# Nanobody variants against a DUF961 domain-containing protein

Target, a DUF961 domain-containing protein: MELKFVVPDMAETFGKLSYAGEGEILTEGYGRNTTVIGRSYHLYSSKQRADDIEVVVAAEAGEKDFDQDQPLKAVNPHLVAKGYEIENRGFTDYVLYVDDLVKE

Starting nanobody, numbered sequentially along the chain: QLQLVESGGGLVQAGGSMRLSCAASRNIRSFVIGWHRQAPGKQRELVAKIRWRRTNYADSVKGRFTISRDNTKNTVYLQMNSLKVEDTAVYYCAALRLSTMRWYWGQGTQVTVSS

Folding the sequences together gives this model.
Amino acid sequence: MELKFVVPDMAETFGKLSYAGEGEILTEGYGRNTTVIGRSYHLYSSKQRADDIEVVVAAEAGEKDFDQDQPLKAVNPHLVAKGYEIENRGFTDYVLYVDDLVKE
Amino acid sequence: QLQLVESGGGLVQAGGSMRLSCAASRNIRSFVIGWHRQAPGKQRELVAKIRWRRTNYADSVKGRFTISRDNTKNTVYLQMNSLKVEDTAVYYCAALRLSTMRWYWGQGTQVTVSS
Repeated sequence: MELKFVVPDMAETFGKLSYAGEGEILTEGYGRNTTVIGRSYHLYSSKQRADDIEVVVAAEAGEKDFDQDQPLKAVNPHLVAKGYEIENRGFTDYVLYVDDLVKE
Repeated sequence: QLQLVESGGGLVQAGGSMRLSCAASRNIRSFVIGWHRQAPGKQRELVAKIRWRRTNYADSVKGRFTISRDNTKNTVYLQMNSLKVEDTAVYYCAALRLSTMRWYWGQGTQVTVSS
């Protein structure tokens, strides 16, 4: 059975985080019934240097506006595994969800 | 809403090279982006995919094709070298948004490799 999410040790997994840029606004619905369900951002990780990471911030935290390379802390982070198949080949990628991002 | 538009297809002789482009209507940095192809009478197959700096290729194209991207242009590329007649297909750009698990597809571009 695959876990729905895990709570990472942020320091051991990602080290220090800093702002790398805006991501996407995640919405549900259409037209005037569109609701923001989250906002993603890109972060640099001192331990995951090969890739910047995407983090999805809960809609309740509002829009975030940080300077490039601003050191950040993730509030209540958890990793969600996203499994998918292409032509009977299975793949798994991870998305980081947080309640908020704050200046550190 | 994400729109994907492929370009760069056409006719090329075997052994030649061709570069496909997939222009996205918005930032796709976090998406799983792939090139797929469908030859007449065959099932669609994944050719190459990229997310961030991680790539994966079909065995039939390893060493000949390279997927890459330019995030400043919201564009993903497929460089196809040492083309073979069996590479003839309609090539589709596709994107998967992992936060919603939604797929987005382009309309396809024809690649024809002649002997």

All structures and binding effects described here were predicted by computation, and none was measured.

## S30G/W52F/S99L

Computed binding went up sharply from the starting design with S30G/W52F/S99L. In CDR3, Ser99 had touched only target Leu26, whereas the larger Leu99 also reached Glu54, Val56 and Val95. Gly30 in CDR1 gave up serine's hydrogen bond to target Glu54, and Phe52 in CDR2 rested on target Asp51, covering less than tryptophan had. Better hydrophobic packing by Leu99 was a plausible cause, although no change was tested alone. This mutant became the baseline.

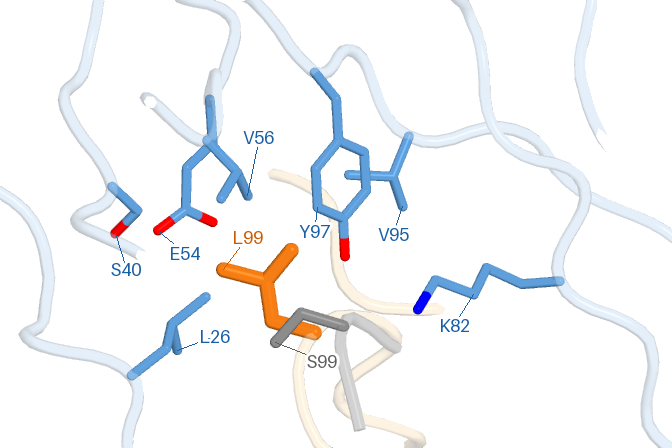
S99L near target Leu26, Val56 and Val95, with the old side chain gray, the new one orange and target residues blue. These views use one predicted model apiece and draw its polar contacts as dashes; the description keeps to bonds found in a majority of the models.

## R29N

The R29N mutant came out ahead of the baseline in the prediction. Arg29 in CDR1 had formed a salt bridge with target Asp52, while the shorter, neutral asparagine lay against target His42. The bridge may have been worth less than the cost of immobilizing a flexible arginine. Asn29 joined the baseline.

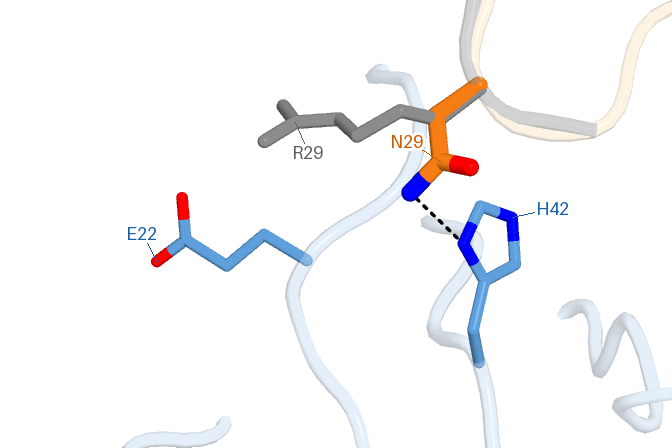
R29N near target Glu22 and His42, with the old binder superimposed on the new pose.

## R54L/L99K

R54L/L99K sent computed binding steeply down. Leu54 in CDR2 lost arginine's salt bridge to target Asp51 and its backbone hydrogen bond with Ala50. Lys99 gained salt bridges to target Glu24 and Glu54 but no longer touched Val95. The new charge pairs apparently could not offset these losses, and neither change was kept.

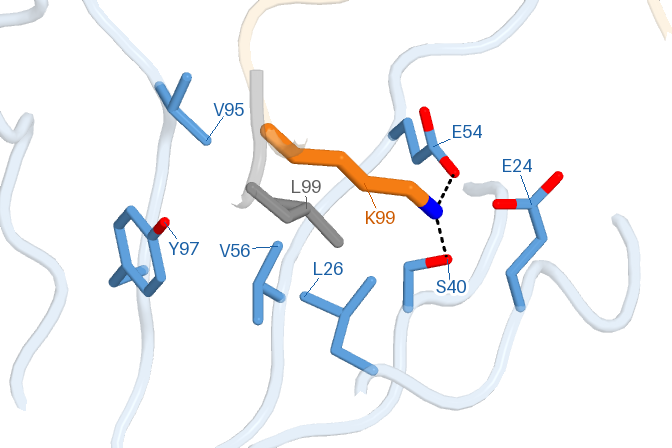
L99K among target Glu24, Leu26, Glu54 and Val56.

## R51A

With R51A, computed binding went down. Arg51 in CDR2 had bridged the target's acidic Glu54 and Asp93, but alanine only grazed Asp93. Binder Arg54 picked up a salt bridge to that aspartate, seemingly an inadequate replacement.

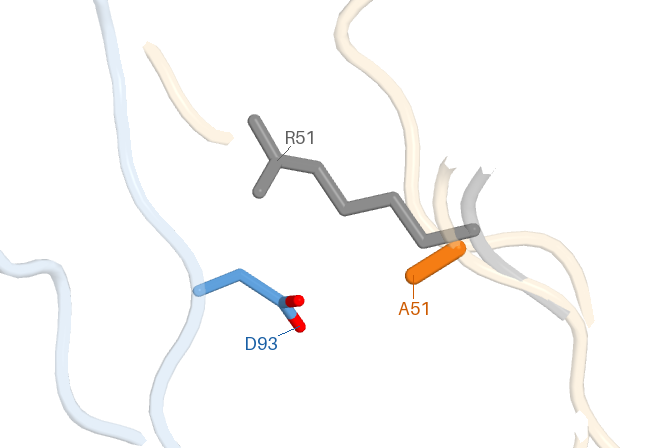
R51A beside target Asp93, with the old binder superimposed on the new pose.

## R51L

The R51L mutant fell behind the baseline in the prediction. Leucine was large enough to pack against target Asp93 but could not pair with its charge or that of Glu54, suggesting that bulk alone was insufficient.

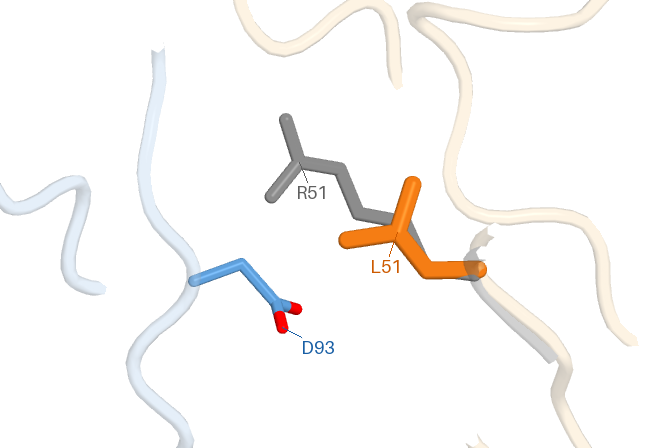
R51L beside target Asp93, with the old binder overlaid on the new pose.

## R51H

R51H lowered computed binding. Histidine hydrogen-bonded to target Asp93 but, being shorter and mostly uncharged, did not reproduce the salt bridges. Together, the replacements pointed to a need for reach and positive charge, and the baseline retained Arg51.

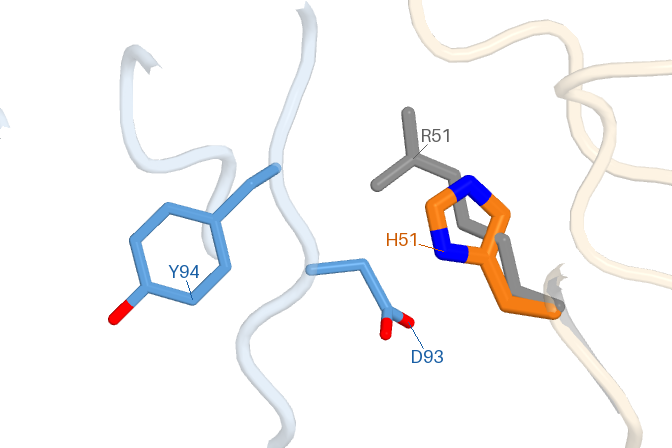
R51H near target Asp93 and Tyr94, with the old binder overlaid on the new pose.

## K49F/R97H/M101W

K49F/R97H/M101W came out far behind in the prediction. Phe49 in CDR2 lay against target Ile86 and Phe91 but lacked lysine's hydrogen bond to Tyr84. In CDR3, His97 touched target Glu24 without arginine's salt bridge, and Trp101 met target Tyr84 where methionine had met Lys82. The lost polar interactions may have mattered most, but the effects could not be separated, and the baseline stood.

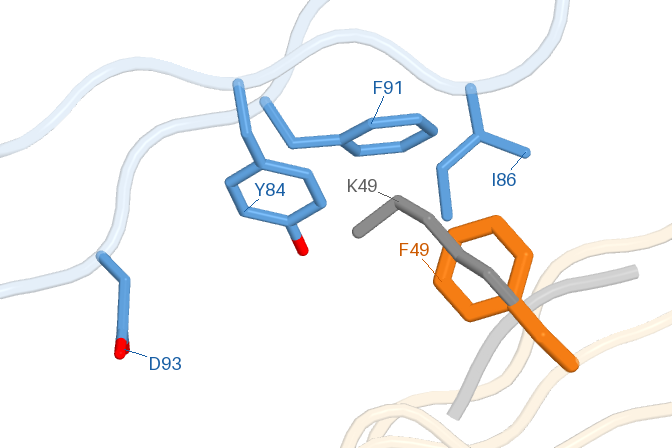
K49F among target Tyr84, Ile86 and Phe91.

## F31L/R97Y/M101W

Computed binding stayed about level with F31L/R97Y/M101W. Leu31 in CDR1 lost phenylalanine's contact with target Glu24, Tyr97 replaced a salt bridge to that glutamate with packing, and Trp101 again met target Tyr84. New contacts elsewhere, including binder Asn56 against target Phe91, may have compensated. The combination was tolerated but not carried forward.

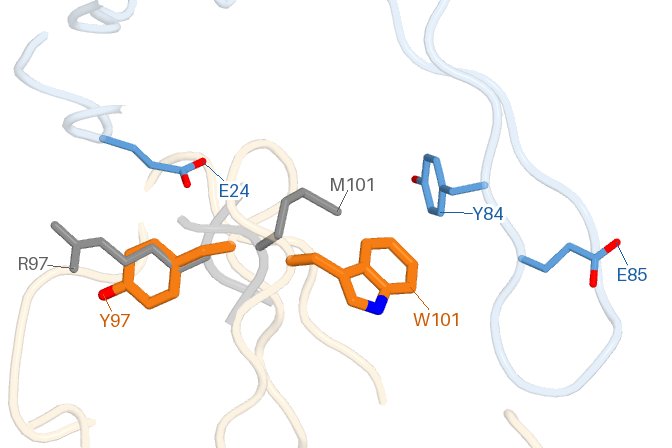
M101W and R97Y near target Tyr84 and Glu24, with the old binder overlaid on the new pose.

## N27L/F52P

In the prediction, N27L/F52P came out behind the baseline. Position 27 in CDR1 hardly reached the target with either side chain. Phe52 had rested on target His42 and Asp52, whereas proline merely brushed Asp51, making lost aromatic packing a likely explanation. Both changes were dropped.

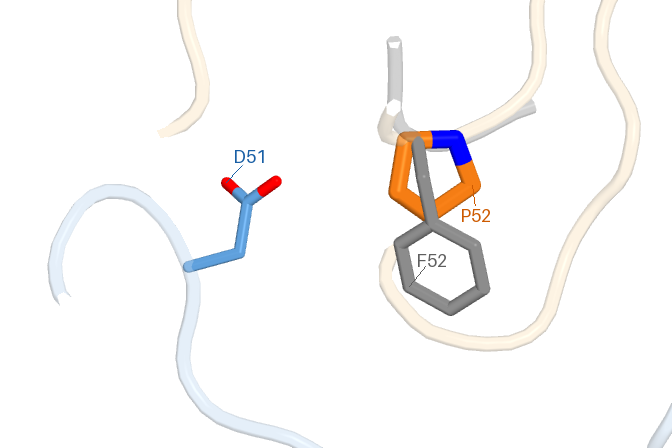
F52P beside target Asp51, with the old binder superimposed on the new pose.

## F31K/V32F/M101W

F31K/V32F/M101W brought computed binding far down. In the baseline, binder Phe31, Val32 and Met101 had contacted target Glu24, Tyr84 and Lys82, respectively. The mutant could not be placed reliably on the target, so no new contacts could explain the result, and it was set aside.

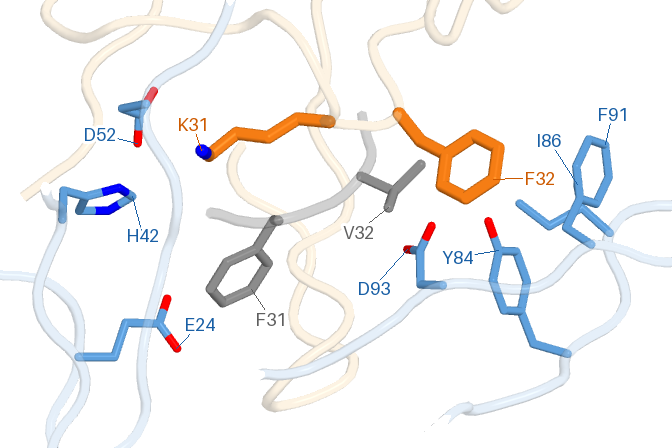
V32F and F31K with target Glu24, Tyr84 and Phe91.

## L96P

The L96P mutant finished far behind in the prediction. Leu96 in CDR3 had leaned on target Tyr84, and no dependable pose emerged with proline. Because proline restricts the backbone and lacks an amide hydrogen, it may have distorted the loop as well as removing packing. Leu96 stayed.

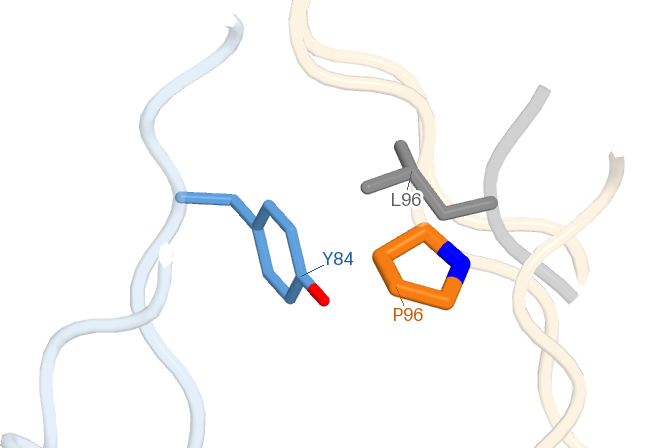
L96P beside target Tyr84, with the mutant superimposed on the earlier design's pose.

## N29K/R51Y

Computed binding went down with N29K/R51Y. Lys29 exchanged contact with target His42 for a salt bridge to Asp52, resembling the earlier arginine. Tyr51 touched target Asp93 and hydrogen-bonded to the Tyr94 backbone, but lost the salt bridges. Either change could have contributed, given the single mutants at these positions, and neither was retained.

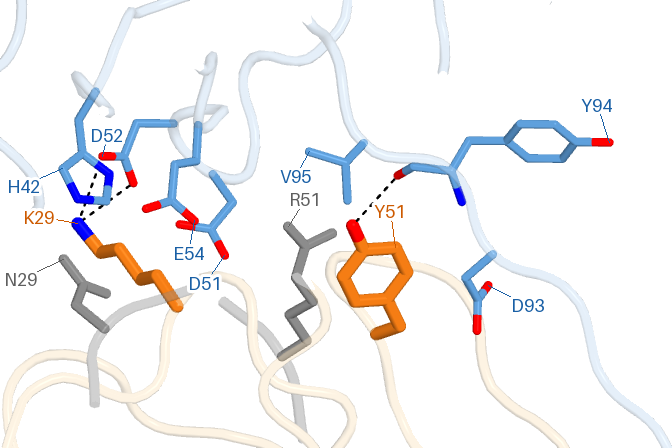
R51Y and N29K near target His42, Asp52, Asp93 and Tyr94.

## N27L/F31K/K49L

N27L/F31K/K49L trailed the baseline in the prediction. The nanobody shifted, bringing Leu27 against target Ala50 and Asp51, while position 31 left target Glu24 for a salt bridge with Asp52. Leu49 touched target Ile86 instead of Tyr84 and Phe91, and framework Leu46 lost contacts with target Ile86 and Glu87. The rearrangement obscured individual effects, and the baseline was unchanged.

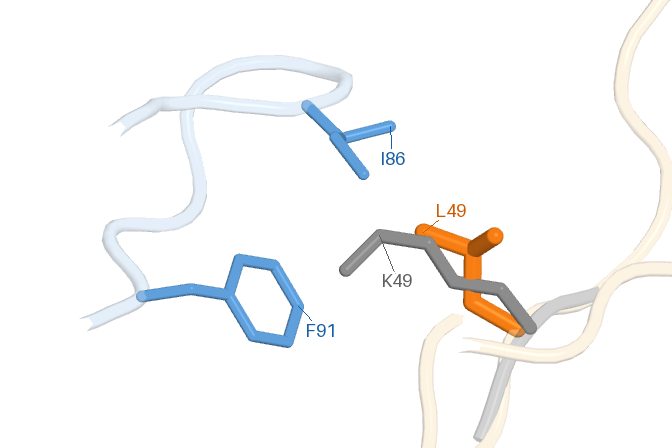
K49L near target Ile86 and Phe91, with the old binder overlaid on the new pose.

## I33V/N56Y

With I33V/N56Y, computed binding went up. Position 33 in CDR1 made no consistent target contact before or after. Asn56 in CDR2 had also made none, but tyrosine hydrogen-bonded to target Arg89 and packed against Arg89 and Phe91, both natural partners for an aromatic ring. This probably explained the gain, though an indirect effect of Val33 remained possible. Both changes entered the baseline.

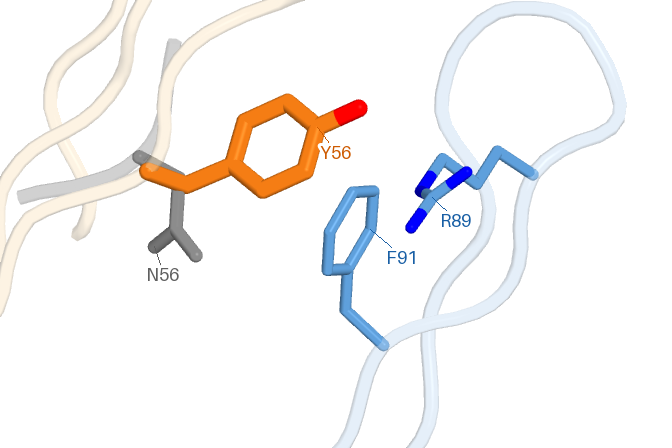
N56Y beside target Arg89 and Phe91.

## Y56F

Y56F left computed binding essentially unchanged. Phenylalanine lost the hydrogen bond to target Arg89 but preserved the packing against Arg89 and Phe91, suggesting that the ring mattered more than the hydroxyl. The baseline kept Tyr56.

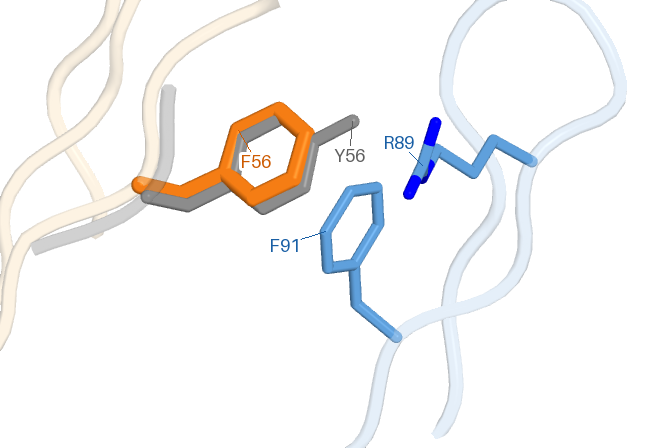
Y56F beside target Arg89 and Phe91.

## K49W

The K49W mutant came out behind in the prediction. Tryptophan covered target Ile86 and Phe91 but lost the hydrogen bond to Tyr84, and binder Arg51 and Arg53 lost hydrogen bonds to the target backbone. Lysine's slim shape and polar tip appeared to suit this site better, consistent with the mutants containing Phe49 or Leu49, and it was retained.

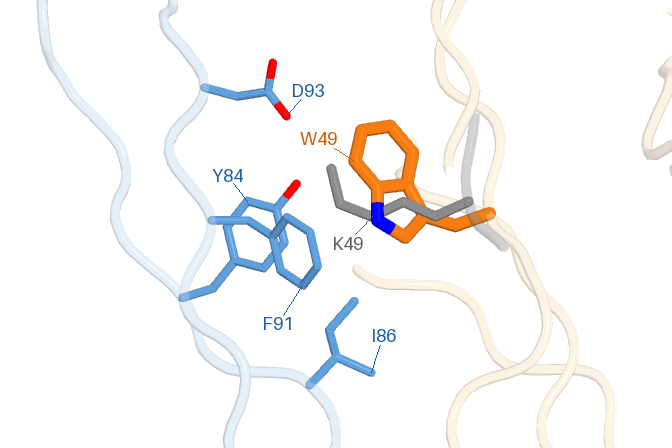
K49W among target Tyr84, Ile86 and Phe91.

## F52G/L99N/T100M

Computed binding dropped sharply with F52G/L99N/T100M. Gly52 lost the packing against target His42 and Asp52, while Asn99 touched target Leu26 and Val56 but no longer Glu24, Glu54 or Val95. Met100 in CDR3 settled on target Leu26, which threonine had only skimmed. That gain apparently fell well short of the losses, and the mutant was discarded.

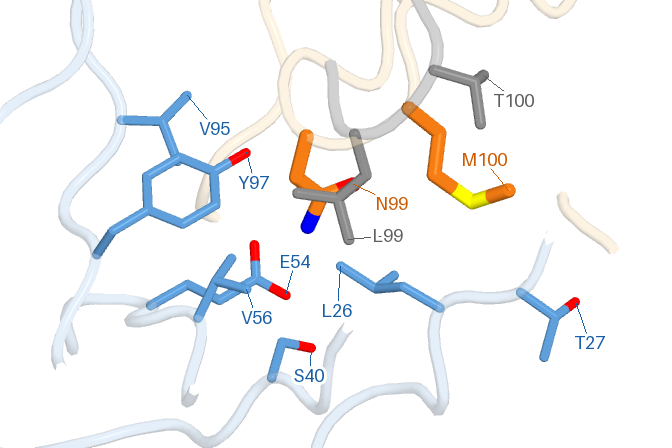
L99N and T100M near target Leu26, Val56 and Val95.

## G30L/F52T/L98T

The prediction put G30L/F52T/L98T far behind the baseline. Leu30 pressed against target His42 and Glu54, which glycine had scarcely reached. Thr52 traded aromatic packing for hydrogen bonding to target Asp52, and Thr98 in CDR3 gained hydrogen bonds to target Lys82 and Asp93 but lost leucine's packing against Lys82. Meanwhile, binder Val32 and Lys49 lost their contacts with target Tyr84. The new polar bonds seemingly did not repay this disruption, and no change was kept.

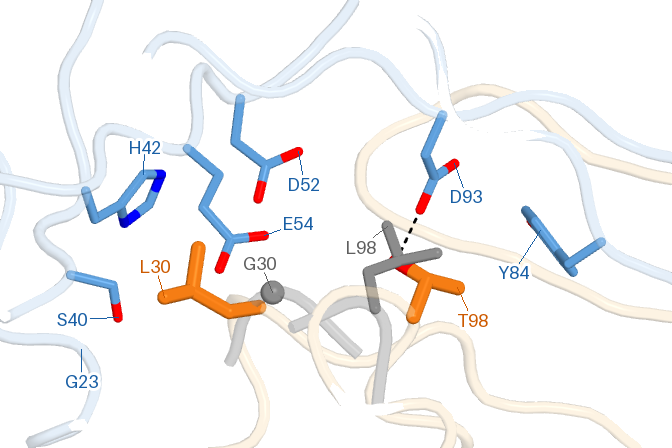
L98T and G30L near target His42, Glu54, Tyr84 and Asp93.

## What the target wants from a binder

The best design overall carried R29N/S30G/I33V/W52F/N56Y/S99L and came out far ahead of the start in the prediction, with a confidently modelled interface.

Final sequence: QLQLVESGGGLVQAGGSMRLSCAASRNINGFVVGWHRQAPGKQRELVAKIRFRRTYYADSVKGRFTISRDNTKNTVYLQMNSLKVEDTAVYYCAALRLLTMRWYWGQGTQVTVSS

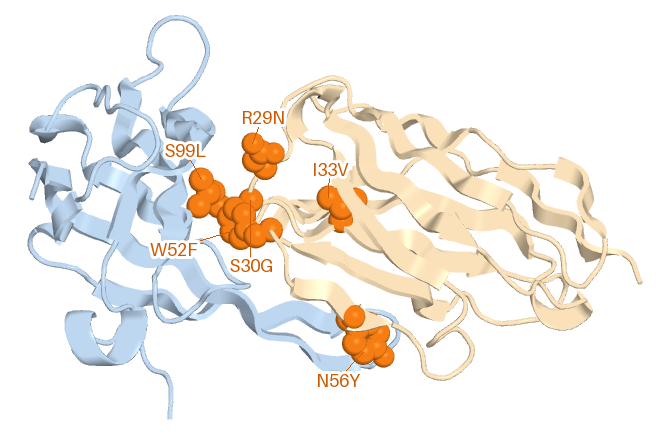
The final complex, with the target pale blue, the binder pale orange and side chains differing from the start as orange spheres.

The predictions favored positive side chains in CDR2, most clearly Arg51 between target Glu54 and Asp93, and Lys49 hydrogen-bonded to target Tyr84. Arg54 opposite target Asp51 fitted this pattern, although it was never changed alone. Charge was not preferred everywhere, since neutral Asn29 surpassed a salt-bridging arginine.

They also favored leucines in CDR3, with Leu96 and Leu98 on target Tyr84 and Leu99 on target Val56 and Val95. Aromatic rings suited binder position 52, against target His42 and Asp52, and position 56, where tyrosine or phenylalanine met target Arg89 and Phe91. The evidence for positions 52, 98 and 99 came only from combined changes.

On this computed evidence, a binder should avoid losing the charge at 51, hydrophobic replacements at 49 and proline at 96, and probably also small residues at 52 and polar ones at 98 or 99. Extra hydrogen bonds or salt bridges did not raise computed binding in mutants that gave up this packing.